The target is a VOC domain-containing protein, or possibly a single domain of one. The site of interest is a face built mostly of strands, with a few loop residues, where hydrophobic side chains lie among polar and charged ones. The binder is a nanobody of 121 residues, numbered sequentially along the chain and not by an antibody scheme. All structures and binding effects described here were computed, and none was measured in a laboratory.

Target sequence: MDWTLEVIVVPVSDLDRSKRFYEEQLGFKVDHDTTFSEDARVLQLTPPGSGCSIVMGKGIVKGEPGTLKGVQLVVSDLEKARAQLVERGVEVGEIVRMNEADGGSFIFFDDPDGNSWAVQEIKARATGGEWK

Starting nanobody: QVQLVESGGGLVQAGGSLRLSCAASGFTGNPLYYAWYRQAPGKEREWVAAIFVILGTERYADSVKGRFTISRDNAKNTVYLQMNSLKPEDTAVYYCNVLVIGEGRGSEDYWGQGTQVTVSA

Predicted complex (target, then binder):
């Protein structure tokens, strides 16, 4: 029986600002953006090729903005991904190489509220590899 | 197919109570939220309440806050709207709505056929 992670809630303070960051700067696809009232809105975006979405909600979720830490994306070419993020105005650090034996190459960035993300390189994904 | 069937509407005196039910079936994905909307004659459909499935967060329109309560029975896949202290201005067709997410690349917005609530003075 497979277990799939489907949704991660990202605590943010300004949904329009966050929508621009995730859609325009990170290239996530907006799946759903519904405003119930001036105090309630749900925004869903999905990273390209991911089976998991992020969800943000004005007035829907509890918790301090910027407290999500340690969420990791995977790409097949980290140098290209980093260059795209820099071009789009994301403040991203240099590539960090943890351990060559396990292929640990990473970049890190924060969203506008301080939610932190990592991106790991897995070159095998260039051939259209699937989750196992 | 996802099906939403509302029930529990009817005629009630001002100050009275009704409990609406929305039985949902046929999901191939996971509900993200359930919502109730209502539409009075000659008016646009307006949002009433929502419940966010993951954290159980409830939100209400200002016009019903403190009088209406949304709740969910996950075992029965049913959403409720408890309506207390009803007013003639609550008269409307009430619609159940669900947003269902699939593989994260899309979502589907589903609506029931509605149930009439009439509040007499």
């Amino acid at each position: 029986m497979d277990w799939t992670l489907e949704v991660i809630v990202v605590p943010v303070s300004d949904l329009d600002r966050s929508k621009r960051f995730y859609e325009e700067q990170l290239g996530f696809k907006v799946d759903h953006d519904t405003t119930f009232s001036e105090d309630a809105r749900v925004l869903q975006l999905t990273p390209p090729g991911s089976g998991c979405s992020i969800v943000m909600g004005k007035g829907i979720v509890k918790g301090e903005p910027g407290t999500l830490k340690g969420v990791q994306l995977v790409v097949s070419d980290l140098e290209k991904a980093r260059a795209q993020l820099v071009e789009r105005g994301v403040e991203v650090g240099e590539i960090v190489r943890m351990n060559e034996a396990d292929g640990g190459s990473f970049i890190f960035f924060d969203d506008p509220d301080g939610n932190s993300w990592a991106v790991q390189e897995i070159k095998a994904r260039a051939t259209g590899g699937e989750w196992k | 197919q996802v099906q939403l069937v509302e029930s529990g509407g009817g005629l009630v005196q001002a100050g009275g109570s009704l409990r609406l039910s929305c039985a949902a079936s046929g999901f191939t994905g996971n509900p993200l939220y359930y919502a109730w909307y209502r539409q009075a004659p000659g008016k646009e459909r307006e949002w009433v309440a929502a419940i966010f499935v993951i954290l159980g967060t409830e939100r209400y329109a200002d016009s019903v806050k403190g009088r209406f309560t949304i709740s969910r029975d996950n075992a029965k896949n049913t959403v409720y709207l408890q309506m207390n202290s009803l007013k003639p201005e609550d008269t409307a067709v009430y619609y159940c709505n669900v947003l269902v997410i699939g593989e994260g690349r899309g979502s589907e917005d589903y609506w029931g056929q509605g149930t009439q609530v009439t509040v007499s003075a």

In the starting model, binder Y33, W47 and A50 gathered around target F36, while CDR2 lay against target I60 and V61. From CDR3, L99 rested on target H32 and I101 on V7 and Q44. Each variant was made from the best design so far, called the parent, and compared with it.

The first variant changed I to M at position 54 in CDR2 and G to Q at position 104 in CDR3. The pair was predicted to be harmless, and the starting design remained the parent. M54 settled against target V9, which isoleucine had only grazed, but Q104 found no lasting partner, and binder S107 lost its hydrogen bond to the backbone of target D31. Gain and loss may have cancelled.

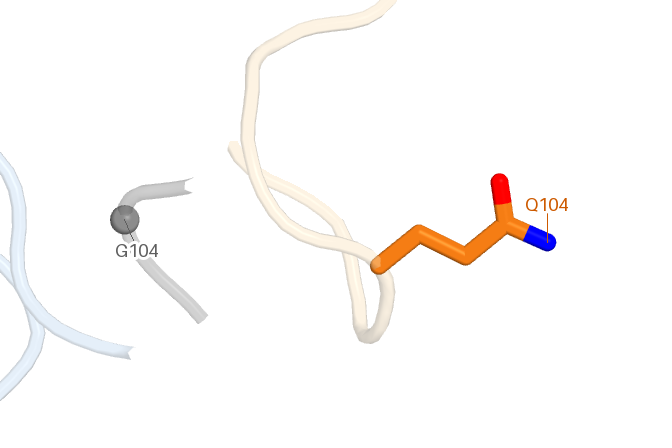
G to Q at position 104, with the old binder laid onto the new pose and no target residue close enough to draw; close-ups show old side chains in gray, new ones in orange and target residues in blue. These views use one predicted model apiece and draw its polar contacts as dashes; the description keeps to bonds found in a majority of the models.

Changing R to I at position 105 in CDR3 scored level with the parent and was not kept. The arginine had only brushed target K29, D31 and their surroundings, and isoleucine made no consistent contact, so this side chain probably contributed little.

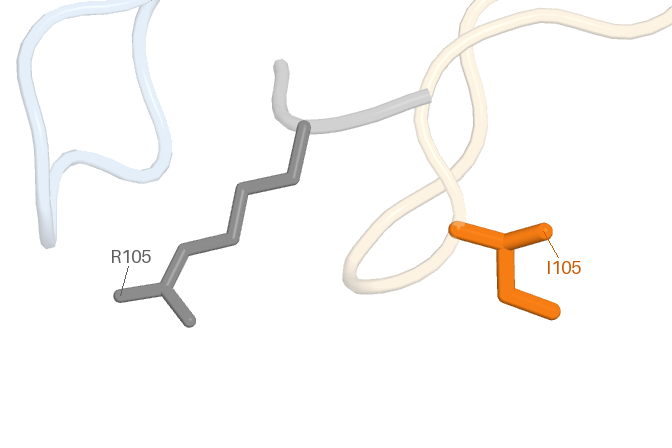
R to I at position 105, with the old binder laid onto the new pose and no target residue near enough to show.

Next came I to V at position 101 and E to I at position 103, both in CDR3. The prediction was essentially unchanged, and the parent stayed. The shorter valine still met target Q44 but no longer reached V7, while binder I54 gained contact with target V9. Neither glutamate nor isoleucine at 103 engaged the target.

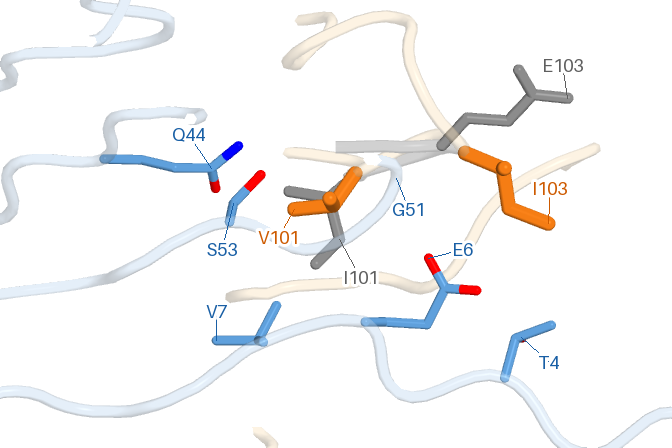
I to V at position 101 and E to I at position 103, with target E6, V7 and Q44.

A variant combining A to R at position 35 in CDR1, G to N at position 104 and G to R at position 106 came out behind in the prediction. It could not be placed reliably on the target, so no new contacts could explain the result. All three original residues were small and lay at the edge of contact, A35 near target F36 and the glycines near T46 and D31, which makes crowding a plausible cause.

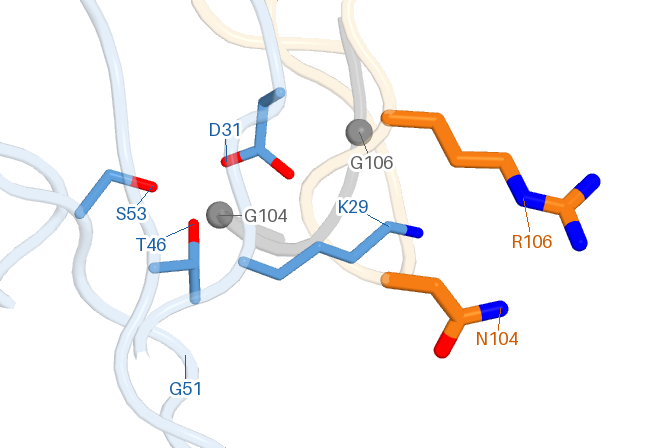
G to N at position 104 and G to R at position 106, laid onto the parent's pose beside target K29, D31 and T46.

E to R at position 103, together with R to K at position 105, was predicted to be helpful, and this variant became the parent. Where glutamate had found no partner, R103 formed a salt bridge with target E6. Binder N30 also gained a hydrogen bond to E6, although I101 slipped away from V7. K105 made no persistent contact. Placing a positive charge near an acidic target residue was the likeliest benefit, though the two mutations were not tested separately.

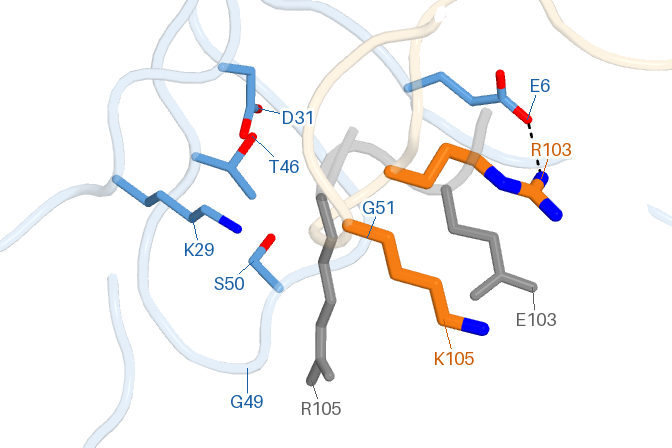
E to R at position 103 and R to K at position 105, with target E6, K29, D31 and T46.

The following variant carried Y to F at position 33 in CDR1, A to T at position 50 in CDR2 and L to G at position 99 in CDR3. It scored far above the parent, and all three mutations were carried forward. F33 gave up tyrosine's contact and hydrogen bond with target H32 but stayed against F36 and V42, while T50 touched F36 as alanine had. Removing the leucine at 99 left only a faint contact with H32. Binder L32 now reached target H32 and V42, and the backbone of V100 hydrogen-bonded to H32, although S107 lost its bond to D31. Trimming side chains may have let the neighbouring residues fit more closely.

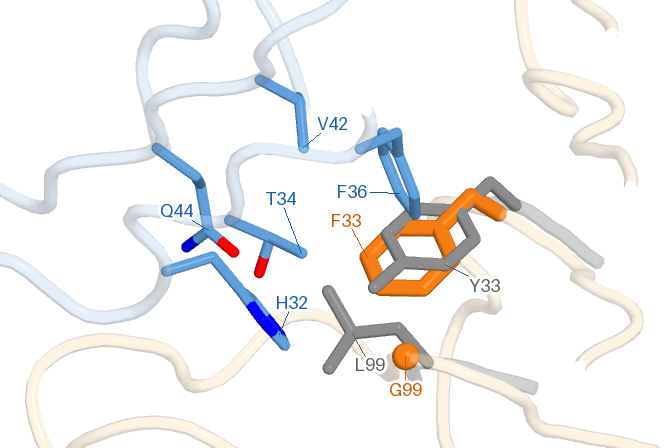
Y to F at position 33 and L to G at position 99, with target H32, F36 and V42.

Changing Y to M at position 34 in CDR1 and G back to L at position 99 was predicted to be harmful. Neither residue at 34 engaged the target. L99 regained its contact with target H32, but binder L32 lost H32 and V42, and the V100 backbone bond disappeared. New contacts from binder F33 to H32 and R59 to D39 did not compensate. This reversal supported the idea that the space at 99 was better left open, though M34 could have contributed.

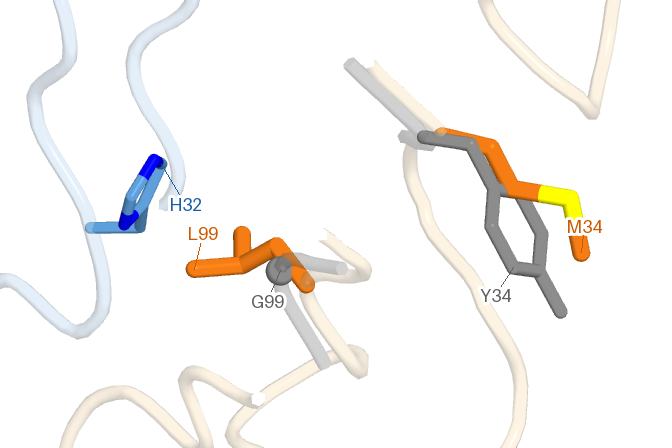
G to L at position 99 and Y to M at position 34, with target H32.

The single mutation L to Y at position 32 in CDR1 scored far below the parent. Leucine had fitted among target H32, V42 and V55, and tyrosine kept only the valines. Binder I101 also lost target Q44, S107 lost H32, and R59 traded contact with G59 for a bond to the backbone of D39. The larger, rigid ring probably disturbed the fit well beyond its own position.

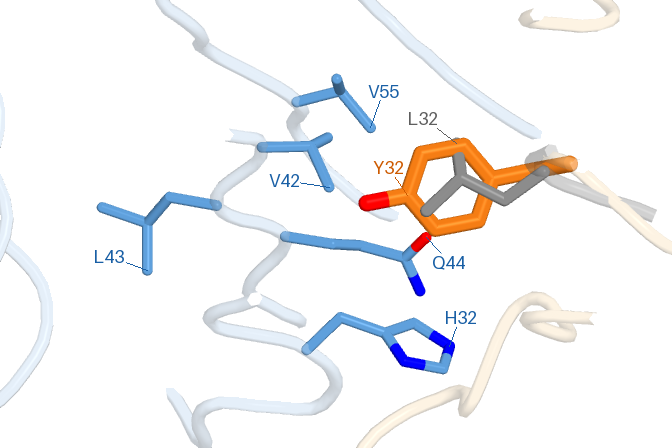
L to Y at position 32, with target H32, V42, Q44 and V55.

Another variant made L to I at position 55 in CDR2, I to V at position 101 and G to Y at position 106. It fell far behind in the prediction. Residue 55 shifted from target V61 to I60, and V101 lost V7 and only skimmed Q44. In the parent, the CDR3 backbone had by now formed hydrogen bonds to target D31 and T46. Those from residues 103, 104 and 106 vanished, and Y106 merely brushed K29. Since valine at 101 had been tolerated in an earlier background, the loss of a flexible glycine was a reasonable suspect, though an unproven one.

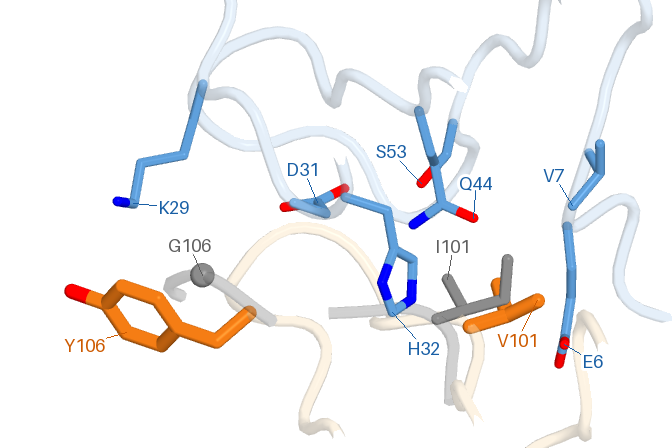
I to V at position 101 and G to Y at position 106, with target V7, K29, D31 and Q44.

N to Y at position 30 in CDR1, L to A at position 55 and G to D at position 106 were together predicted to be very harmful. Y30 lost the hydrogen bond to target E6, and A55 touched K62 in place of V61. D106 replaced a backbone bond to target D31 with a nearby negative charge, which would be expected to repel it. CDR2 also rearranged, with binder T57 bonding to the backbone of target G59 instead of I60.

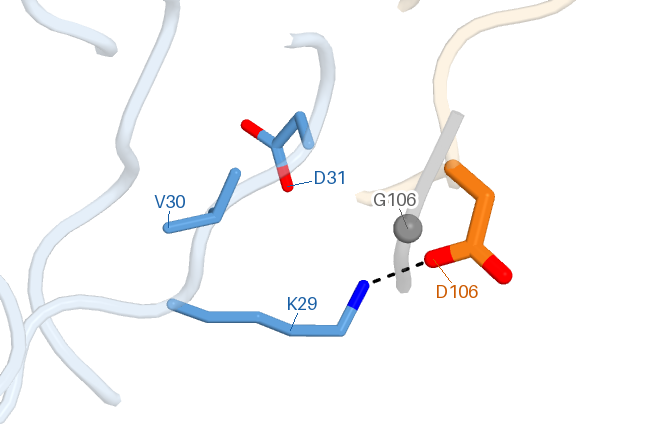
G to D at position 106, with target K29, V30 and D31.

Tested alone, N to Y at position 30 scored below the parent. The ring lay against target E6 and V7 but did not reproduce asparagine's hydrogen bond to E6, suggesting that a small polar group suited this spot better. The drop was milder than in the preceding variant, so the other mutations there had probably added to the cost.

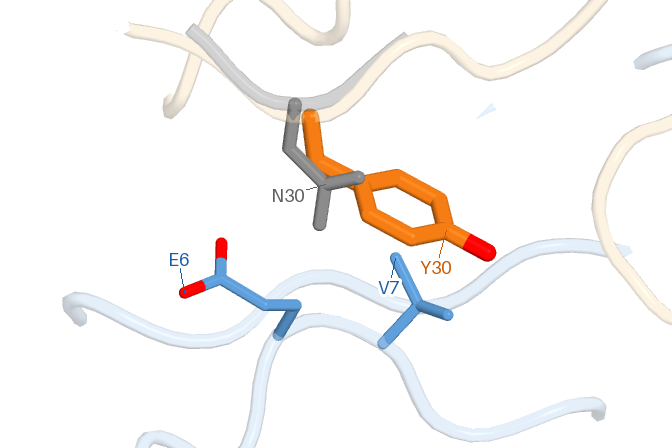
N to Y at position 30, with target E6 and V7.

A variant with T to W at position 50, I to F at position 54 and G to Q at position 104 came out far behind, and the prediction gave no dependable binding arrangement. In the parent, T50 had touched target F36, I54 had covered V7 and V9, and the G104 backbone had bonded to D31 and T46. Each replacement added bulk at a point of contact, but the cause could not be singled out.

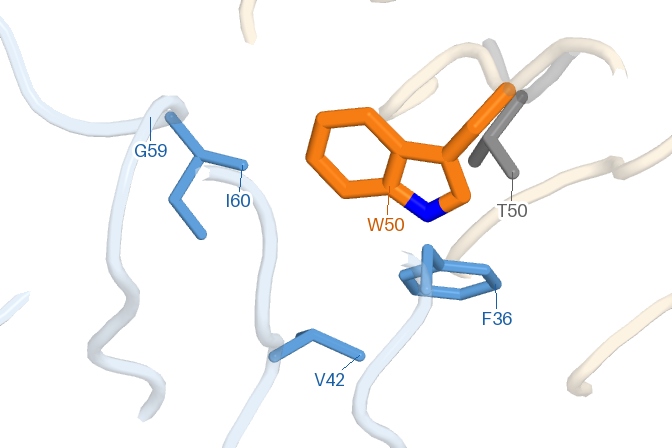
T to W at position 50, with target F36, V42, G59 and I60.

Changing G to S at position 99 and G to Y at position 102 in CDR3 was predicted to be harmful. S99 made its own hydrogen bond to target H32, yet binder L32 and the V100 backbone lost their contacts with that histidine, as they had with leucine at 99. Y102 gave up glycine's backbone bond to target Q44 without finding another partner, and I101 lost V7. The new polar contact apparently did not make up for those displaced.

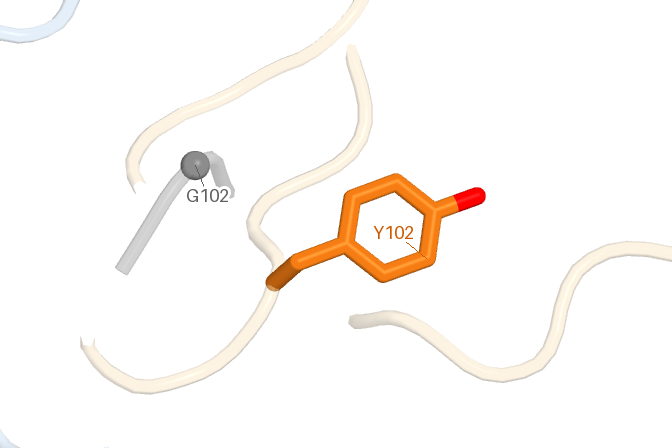
G to Y at position 102, with the old binder laid onto the new pose and no target residue within drawing range.

I to N at position 101 with G to S at position 104 scored far below the parent. Asparagine hydrogen-bonded to target Q44 but gave up isoleucine's nonpolar contact with V7. S104 lost the backbone bonds to D31 and T46, its neighbours R103 and K105 lost theirs to D31, and binder L55 left V61. Either mutation may have unseated CDR3.

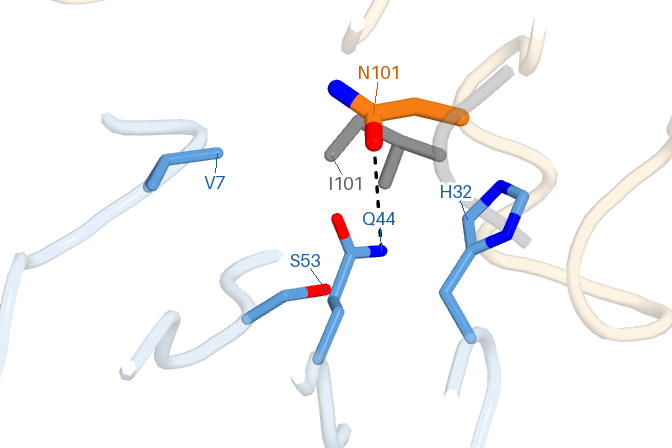
I to N at position 101, with target V7, H32, Q44 and S53.

The combination of F to A at position 33 and G to F at position 106 was predicted to be strongly harmful. No trustworthy model of the complex emerged, so any explanation rested on the parent. Alanine removed the ring that had met target F36 and V42, while phenylalanine added bulk where the backbone had approached D31.

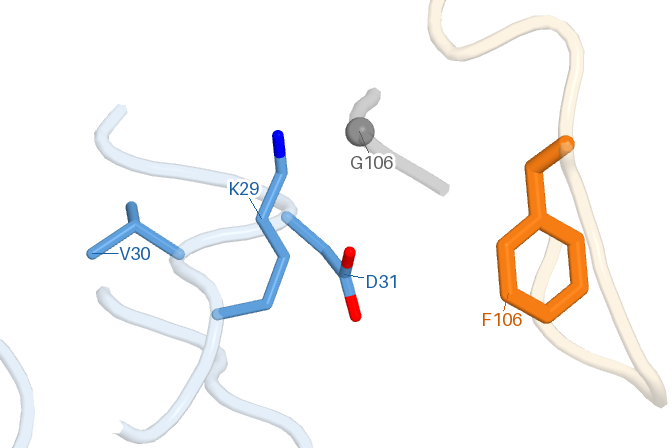
G to F at position 106, laid onto the parent's pose beside target K29, V30 and D31.

A further variant restored F to Y at position 33 and T to A at position 50, and changed G to T at position 102. It came out behind in the prediction. Y33 still met target F36 and V42, and A50 still met F36. T102 bonded to target D31 in place of glycine's backbone bond to Q44, and binder R103 and G104 picked up G51 and K29. These changes suggested a shifted CDR3, though the reversions may also have mattered.

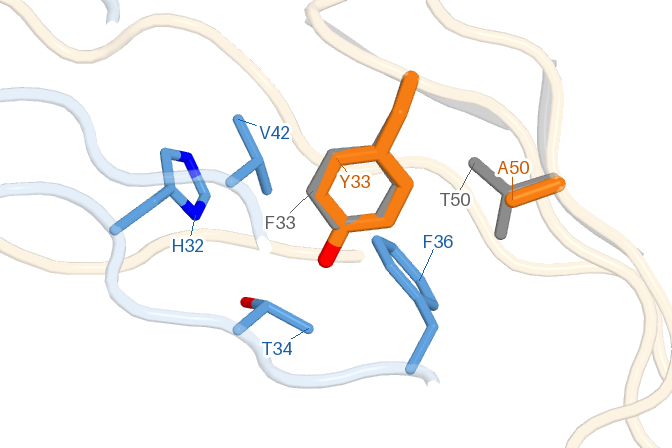
F to Y at position 33 and T to A at position 50, with target H32, T34, F36 and V42.

V to P at position 53 in CDR2 scored above the parent and was kept. Neither residue made lasting contact with the target, but nearby binder L55 gained target V9 and I60, while R59 lost some contact with G59. Proline restricts the backbone, so it may have held CDR2 in a shape that presented L55 better.

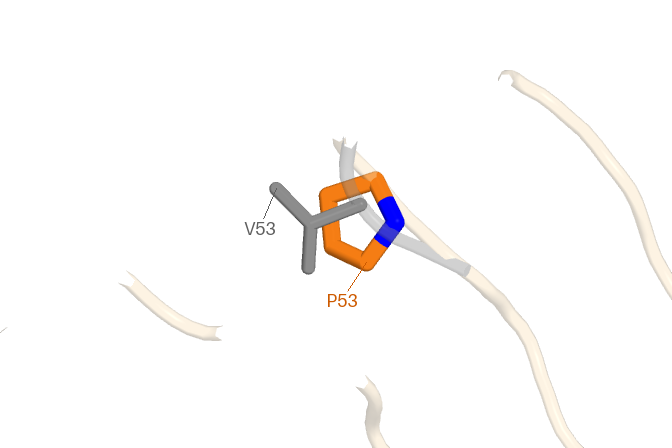
V to P at position 53, with no target residue close enough to draw.

This last variant was the best overall, scoring far above the starting design with a confidently predicted interface. It carried F33, T50, P53, G99, R103 and K105.

Final nanobody: QVQLVESGGGLVQAGGSLRLSCAASGFTGNPLFYAWYRQAPGKEREWVATIFPILGTERYADSVKGRFTISRDNAKNTVYLQMNSLKPEDTAVYYCNVGVIGRGKGSEDYWGQGTQVTVSA

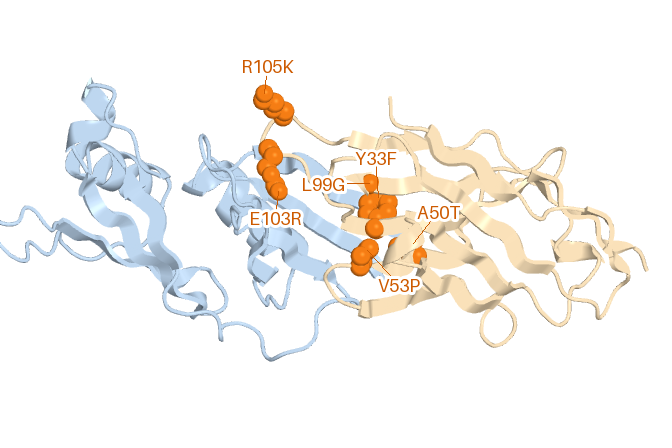
The final complex, with the target in pale blue, the binder in pale orange and side chains that differ from the start as orange spheres.

Against this target, the predictions favored a closely fitted hydrophobic surface. Binder L32 met target H32, V42 and V55, and F33, W47, T50 and F52 surrounded F36. I54 and L55 covered V7, V9, I60 and V61, apparently helped by proline at 53, and I101 supplied a nonpolar side chain against V7 and Q44. Among the polar contacts, the models favored asparagine at 30 and arginine at 103 facing target E6, and retained bonds from T57 and R59 to the backbone of the target's G59–I60 loop.

In CDR3, the predictions favored glycine at 99, leaving room around target H32, and at 102, 104 and 106, where the backbone bonded to Q44, T46, S53 and D31. That evidence came from combined mutations, and the side chain at 105 seemed to matter little. The clearest things to avoid were tyrosine at 32 or 30. The models also argued, less directly, against filling the glycine positions, removing the ring at 33, making 101 polar or placing a negative charge beside target D31.